Researcher: This site on a phytochrome sensor protein from Endozoicomonas mixes oily helical surfaces with a partly polar, charged loop. How does a nanobody bury the first while satisfying the second?

The target is: MTDSATPESSAAIPTLSSDESDKKPLDELTSAEVAEYLQQNPDFFMGQDDLLMSLSLPHQRGSAISLYERQLMLLRERNDELKQRLNRLISVAHDNDRLFDSSRRLVLALIESRDLEQVTETLRDGLENDFGVEFHALILFNKEPVESPVRTENPDIANSVLGELLVNLNGGQKVVCGRLAEKELEFLFPNDHPNIGSVALSPLNFPDSVGVVALGSRDENHFRASMGNLFLGYLSDVLCRVLSRFI

The starting nanobody is: QVQLVESGGGLVQPGGSLRLSCAASEFDFDFYIMNWVRQPPGKGLEWVSGYIDPGGGTTYADSVEGRFTIIRDNDKKMVYLQMTSLKTEDTAVYYCARENAIAAYFGFGELEVEGQGTQVTVSS

Computed backbone of the complex, before any changes:
């Protein structure tokens, strides 16, 4: 003895209702044929999220908005928010690509430099024009005064003024960032020190100490310990090797 | 829309402790260095601490090193500042700030303050 069969699921698998011998190319399909198919397959859109998102449906404002219409509005708002977030992320990625490209161009130009004057010009142009660094100093150490396109200072004087900073750098710290004492600023930036709120400083070592490179900003919070300023450390390593060809 | 919401400020005696919280939303939290900055009464913004993620370190201004600890929870998109041994000089409005990590590597990171901040007052 068997019970009455339960009703089959009313959900139909979407199929074309037309006779297979009468199938048409898509460009010959009439609106009536499409409408008949959809009437015979009311659940057709249940698996067609991408199609629904691409369709241009008129929005009607009646006395009551269906639950589906409200869901569509909410989904469209969410989609627009996600697109805007994606566009902001792409903009950030483009800015990052610019910085990497500027770094590459600067390094290649430094490697191609033919003399100390060209090193100085190339460094200035890269820092100022591509990285927007307003204050910078490249200082080489020499016990004797020399005529040079690169600023030179006596290493004993540099040690007396920058001593604690140089100890930290030689102790394995690649870059020192922060606010510096006035005498340290005056040494690094003799013409610009009143305008400088923060500094990033890196030694030039290859293999011995041959100088320092410093970047300055008006903003007291610009160069800070948060990153260790790995780029300046990288740039210093490049500069040492380039400079070694001319000193 | 980027949101950074600070909380946990209050009145505390010198030598006391306080923990600040920052809830982050509406941006890709993992791609940013998170920082704390503060604004003492009548003064400009002052950087306090930064957390480099992932695998980076924590950094502190000299004035707070050894007393403050920055903590980051990527699962909850939260940043905390655990403050101990508080001094009257620590009185300020505290903000969390995001910073693009690549820009910071190149020395061009800007501290992006978005929230209203949370007031910390240290007084006897």
């Amino acid at each position: 003895m068997t019970d009455s069969a339960t009703p089959e699921s009313s959900a139909a698998i979407p199929t074309l209702s037309s006779d297979e011998s009468d199938k048409k190319p898509l460009d010959e399909l009439t609106s009536a044929e499409v409408a008949e198919y959809l009437q015979q397959n009311p659940d057709f859109f249940m698996g067609q999220d991408d199609l629904l998102m691409s369709l241009s449906l008129p929005h009607q404002r009646g006395s009551a908005i269906s639950l589906y219409e409200r869901q569509l509005m909410l989904l469209r708002e969410r989609n627009d928010e996600l697109k805007q977030r994606l566009n902001r992320l792409i903009s950030v990625a483009h800015d990052n690509d610019r910085l990497f490209d500027s770094s590459r161009r600067l390094v290649l130009a430094l490697i191609e430099s033919r003399d100390l004057e060209q090193v100085t010009e190339t460094l200035r142009d890269g820092l100022e024009n591509d990285f927007g660094v307003e204050f910078h100093a490249l200082i080489l150490f020499n016990k004797e005064p020399v005529e040079s396109p690169v600023r030179t200072e006596n290493p004993d004087i540099a040690n007396s003024v920058l001593g604690e900073l140089l100890v930290n750098l030689n102790g394995g710290q690649k870059v020192v960032c922060g606010r510096l004492a006035e005498k340290e600023l005056e040494f690094l930036f003799p013409n610009d020190h009143p305008n400088i709120g923060s500094v990033a400083l890196s030694p030039l070592n290859f293999p011995d100490s041959v100088g320092v490179v410093a970047l300055g900003s008006r903003d007291e919070n610009h160069f800070r310990a948060s990153m260790g300023n790995l780029f300046l450390g990288y740039l210093s390593d490049v500069l040492c090797r380039v400079l070694s060809r001319f000193i | 829309q980027v949101q950074l919401v600070e909380s946990g400020g209050g009145l505390v005696q010198p030598g006391g402790s306080l923990r600040l919280s920052c809830a982050a939303s509406e941006f890709d939290f993992d791609f940013y260095i998170m920082n704390w900055v503060r604004q003492p009464p009548g003064k400009g913004l002052e950087w306090v601490s930064g957390y480099i993620d992932p695998g980076g370190g924590t950094t502190y201004a000299d004035s707070v090193e050894g007393r403050f600890t920055i903590i980051r929870d990527n699962d909850k998109k939260m940043v905390y500042l655990q403050m101990t041994s508080l001094k009257t000089e620590d009185t300020a409005v505290y903000y969390c700030a995001r910073e693009n990590a690549i820009a910071a590597y190149f020395g061009f990171g800007e501290l992006e303050v978005e929230g209203q901040g949370t007031q910390v007052t240290v007084s006897s």

Modeller: Every structure and outcome here is computed, with each mutation's effect inferred from a predicted interface rather than measured. Numbering runs sequentially along each chain, without an antibody scheme. Each round is compared with the parent, the best design so far.

Researcher: Binder I102 rests against target N96 and F100. I claim the I102V variant binds better than the parent. Do you agree?

Modeller: I disagree; predicted binding is about equal. Valine reaches both residues, so the extra carbon seems dispensable. The parent keeps isoleucine.

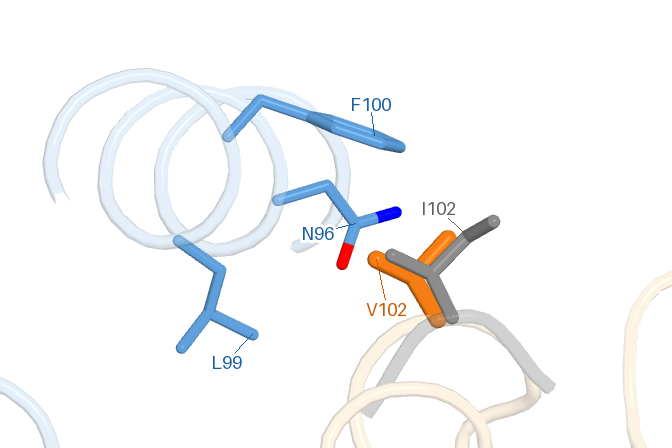
I102V is shown near target N96, L99 and F100, with the old side chain gray, the new one orange and target residues blue. Only one of the repeated predictions is pictured each time, with dashes for its possible hydrogen bonds; the description keeps to bonds found in a majority of the models.

Researcher: In E99D/F108L, the old glutamate forms a salt bridge with target R224, and the phenylalanine meets target F131 and V133. Is the pair affinity-enhancing, reducing or neutral?

Modeller: Affinity-enhancing, by prediction, and it becomes the parent. D99 keeps the bridge, while L108 meets target L99 and F131. Binder N35 gains a hydrogen bond to target S226, and binder I33 and Y105 pick up target S226 and N229 respectively, though binder I52 leaves target M227. Smaller side chains may let the surfaces settle together, but neither mutation can be credited alone.

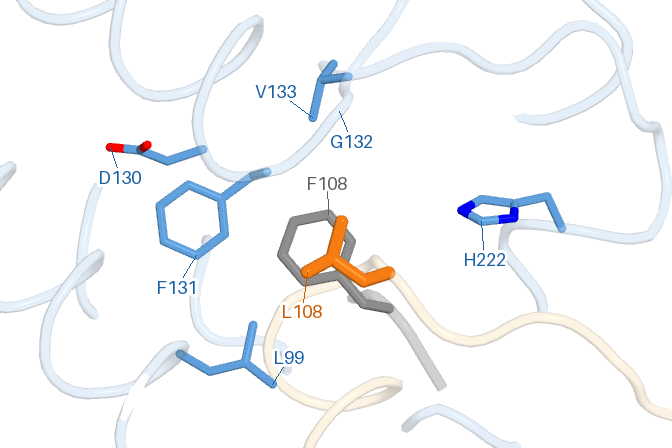
F108L is shown with target L99, F131, V133 and H222.

Researcher: Binder E26 has no steady partner, and N35 has that bond to target S226. Is binding better with E26Y/N35F?

Modeller: No, it is predicted to be far worse, with no reliable placement on the target. Phenylalanine cannot supply the hydrogen bond and may crowd the target loop, although E26Y could contribute.

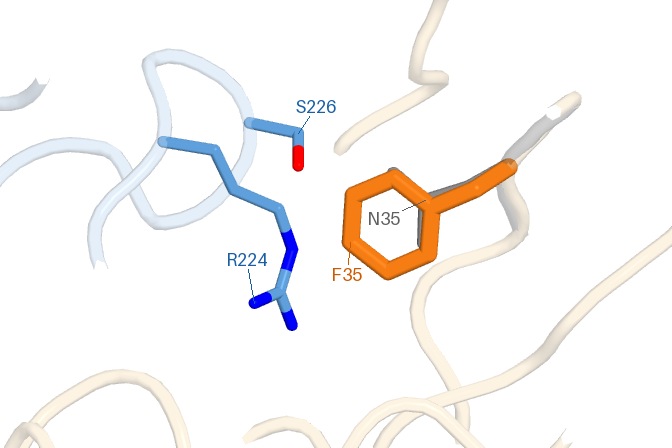
N35F is overlaid on the parent's pose beside target R224 and S226.

Researcher: N35T/A104Y changes that same asparagine and an alanine lying against target M227. What happens to recognition?

Modeller: Predicted recognition suffers greatly, and no convincing complex emerges. Threonine may fall short of target S226, or tyrosine may overfill the alanine's space.

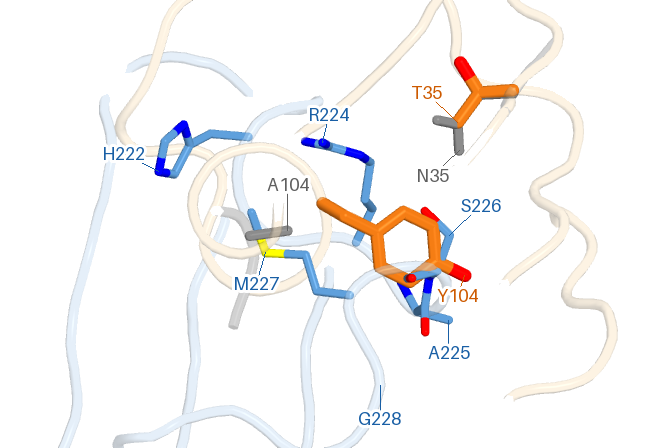
N35T/A104Y is overlaid on the parent's pose near target R224, S226 and M227.

Researcher: Binder F31 lies against target L89 and V92, and binder I33 against target S226. Does F31D/I33H retain less affinity than the parent?

Modeller: No, it is predicted to hold more, and both mutations carry forward. D31 has no steady target contact, while H33 hydrogen-bonds to the backbone of target S226 and leans on target M227. Histidine may suit this mixed surface by combining a flat ring with polar atoms, though aspartate could also help by favoring solvent.

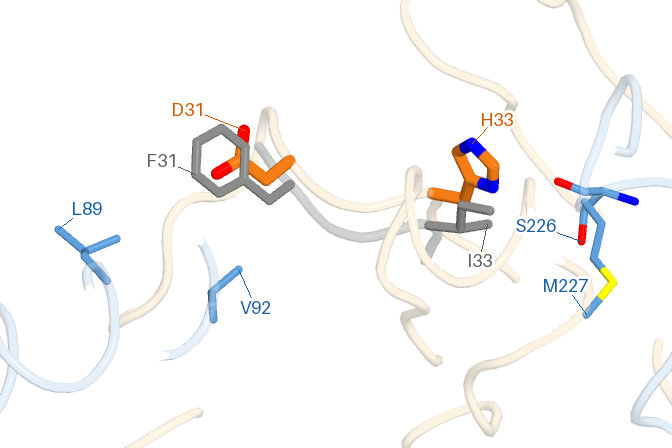
F31D/I33H is shown with target L89, V92, S226 and M227.

Researcher: Binder N100 only grazes target V92 and N96. Does N100T help or hurt?

Modeller: It hurts predicted binding badly, leaving the docking uncertain. Such slight contacts don't explain that; perhaps asparagine supports the shape of the binder's own loop.

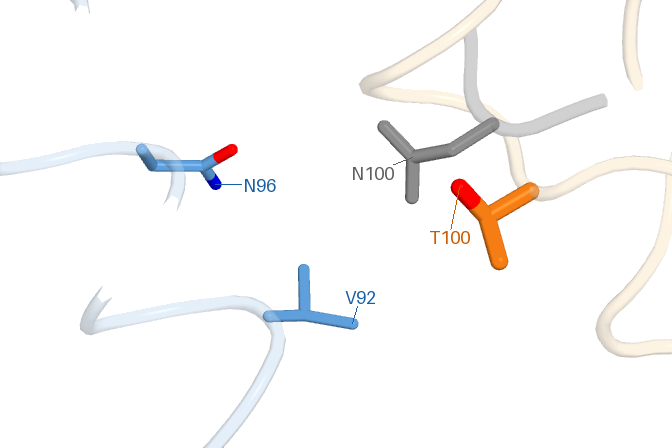
N100T is shown beside target V92 and N96.

Researcher: Binder A103 brushes target L99, and binder A104 sits against target M227. Suppose I claim A103Y/A104F binds better.

Modeller: I disagree; it is expected to bind far worse, with no dependable arrangement. Two added rings may be too bulky, and this is again a large side chain at binder position 104.

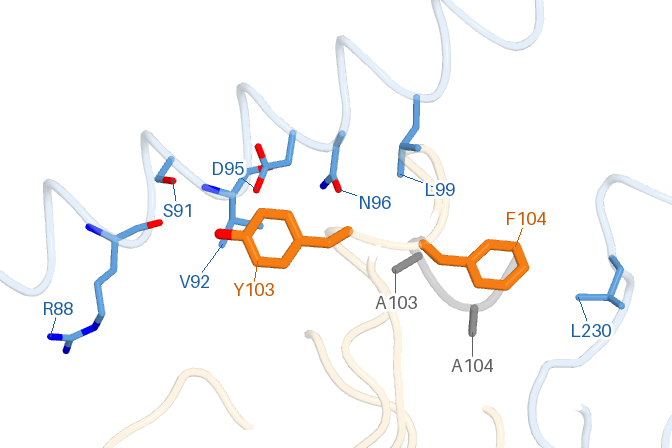
A103Y/A104F is overlaid on the parent's pose near target V92, N96, L99 and L230.

Researcher: Binder I102 contacts target N96 and F100. Binder Y105 lies along target N229, L230 and F231, bonding backbone to backbone with F231. How would you categorise I102G/Y105F?

Modeller: Strongly affinity-reducing in the prediction. F105 keeps those contacts and adds target Y234, but G102 only skims target N96, and binder H33 loses target M227. Glycine's lost packing and added flexibility are the likelier cause, though not isolated.

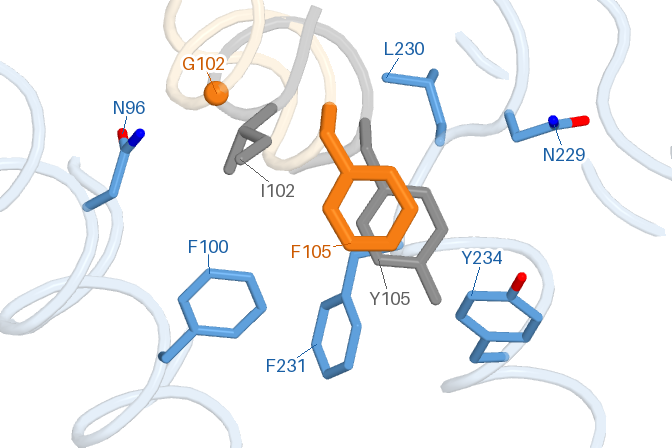
I102G/Y105F is shown with target N96, F100, L230, F231 and Y234.

Researcher: N35S/Y105F alters the partner of target S226 and the tyrosine along target N229 to F231. Does the nanobody bind better?

Modeller: No, modelled binding is much worse, and its placement is unresolved. Serine may be too short for the hydrogen bond. However, both variants containing Y105F fare poorly, so the tyrosine hydroxyl could matter too.

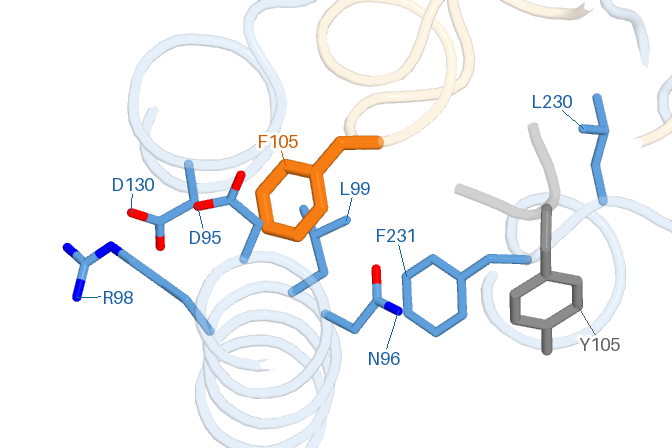
Y105F is overlaid on the parent's pose near target L99, L230 and F231.

Researcher: In this parent, binder E26 bridges to target R85 while near the like-charged target E81, and binder A104 touches target M227. How does E26Q/A104F affect recognition?

Modeller: Computed recognition suffers severely, with no trustworthy pose. Glutamine removes both the attraction and the repulsion, while phenylalanine may again crowd the alanine's niche.

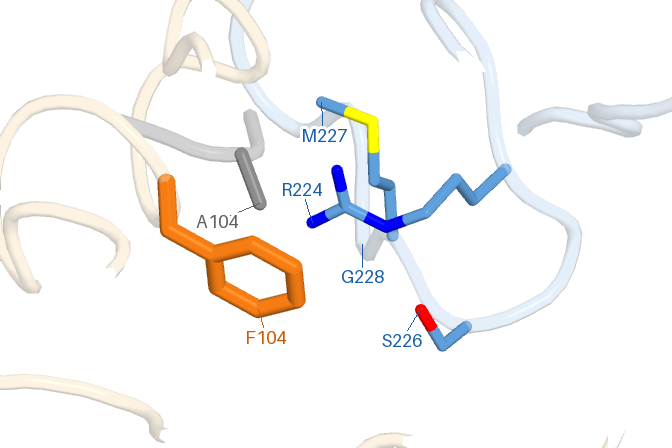
A104F is shown with target R224, S226, M227 and G228.

Researcher: D99Y/A104P replaces the aspartate nestled against and charge-paired with target R224, plus the alanine on target M227. Does it retain less affinity?

Modeller: Yes, far less is predicted, and no clear binding mode remains. Tyrosine cannot form the salt bridge, and proline may distort the binder's loop; either might suffice.

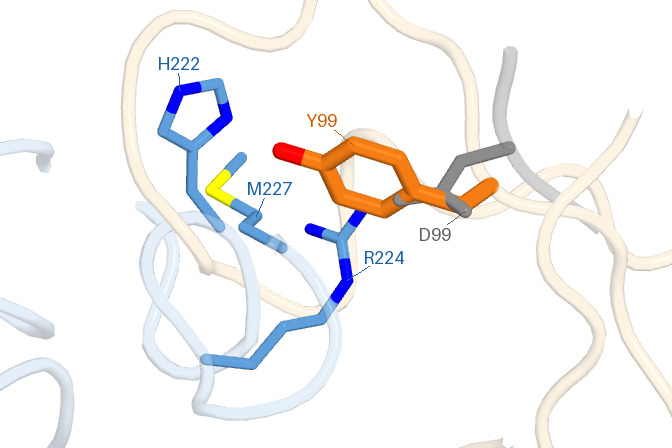
D99Y is overlaid on the parent's pose beside target H222, R224 and M227.

Researcher: Binder T59 touches target A225, and binder I102 covers target N96 and F100. Does T59S/I102P help or hurt?

Modeller: It hurts expected binding greatly, leaving the complex ill-defined. Since valine is tolerated at 102, proline's backbone constraint is a plausible cause, although losing threonine's methyl may count.

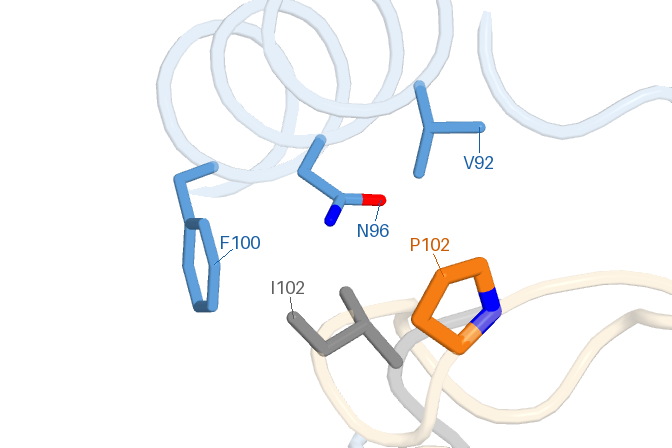
I102P is overlaid on the parent's pose near target V92, N96 and F100.

Researcher: Binder A103 makes only glancing contact with target L99. My claim is that A103R binds better. Agree or disagree?

Modeller: Agree, it is predicted to bind better and becomes the parent. R103 lies near target R98, a like charge, so its own contacts don't explain the gain. Binder W47 gains a hydrogen bond to target S226 as binder H33 loses its own, suggesting a small repositioning.

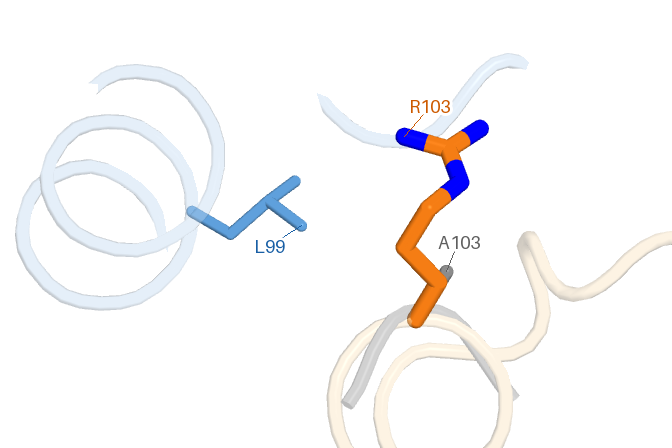
A103R is shown beside target L99.

Researcher: Binder G50 scarcely reaches target S226, while binder Y105 spans target N229 to F231. Which category fits G50T/Y105L?

Modeller: Sharply affinity-reducing, as modelled, with no credible docking. Threonine may crowd a spot where glycine fits, and leucine lacks tyrosine's broad, flat face.

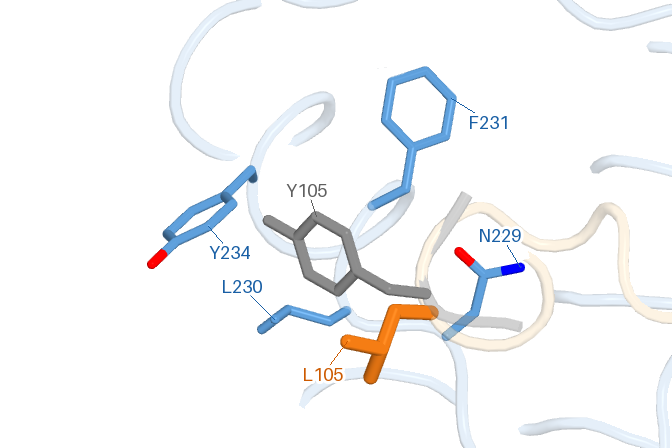
Y105L is shown with target N229, L230, F231 and Y234.

Researcher: I52V/Y105V shortens the isoleucine touching target S226 and G228, and that tyrosine on target N229 to F231. Is less affinity retained?

Modeller: Yes, much less, by prediction. V52 touches only target S226. V105 makes backbone hydrogen bonds with target L230 and F231 but loses the ring's packing. Binder H33 and T59 gain bonds to the target S226 backbone, while the binder loses E26's salt bridge, H33's contact with target M227 and W47's bond to target S226. The added hydrogen bonds apparently cannot offset those losses.

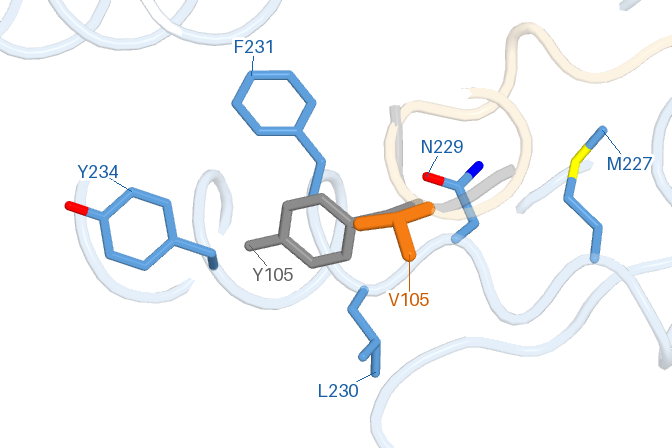
Y105V is shown with target M227, N229, L230, F231 and Y234.

Researcher: Which design comes out best overall?

Modeller: The one carrying F31D/I33H/E99D/A103R/F108L, which has a confidently modelled interface and is predicted to bind far better than the start.

Its sequence is: QVQLVESGGGLVQPGGSLRLSCAASEFDFDDYHMNWVRQPPGKGLEWVSGYIDPGGGTTYADSVEGRFTIIRDNDKKMVYLQMTSLKTEDTAVYYCARDNAIRAYFGLGELEVEGQGTQVTVSS

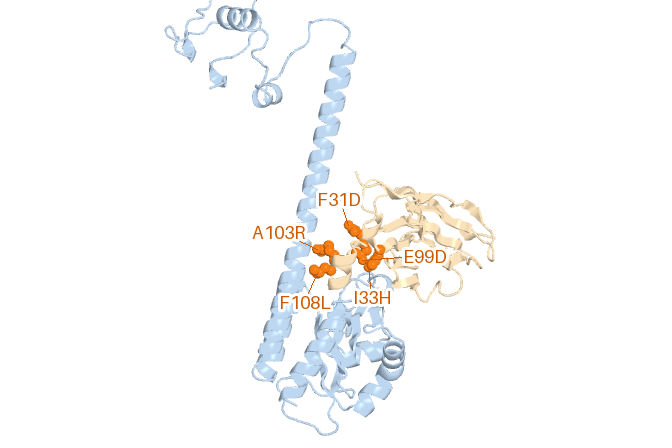
The whole final complex shows the target in pale blue and the binder in pale orange, with side chains that differ from the start as orange spheres.

Researcher: What does this target want from a binder?

Modeller: The predictions favor hydrophobic cover for its helices: isoleucine or valine at binder position 102 against target F100, binder F106 and L108 around target L99 and F131, and binder Y105 pairing its ring with a backbone bond to target F231.

Along the target loop, they favor compact, often polar partners: binder D99 for target R224, binder N35 for target S226, and binder H33 and a small A104 for target M227. Binder L45, W47 and G107 add backbone hydrogen bonds. Binder N100 is worth keeping and R103 is favored, though their contacts don't show why.

They disfavor bulk or proline at binder position 104, glycine or proline at 102, and replacing N35, the acid at 99 or Y105. Those warnings come from paired mutations, so each position's share remains an inference.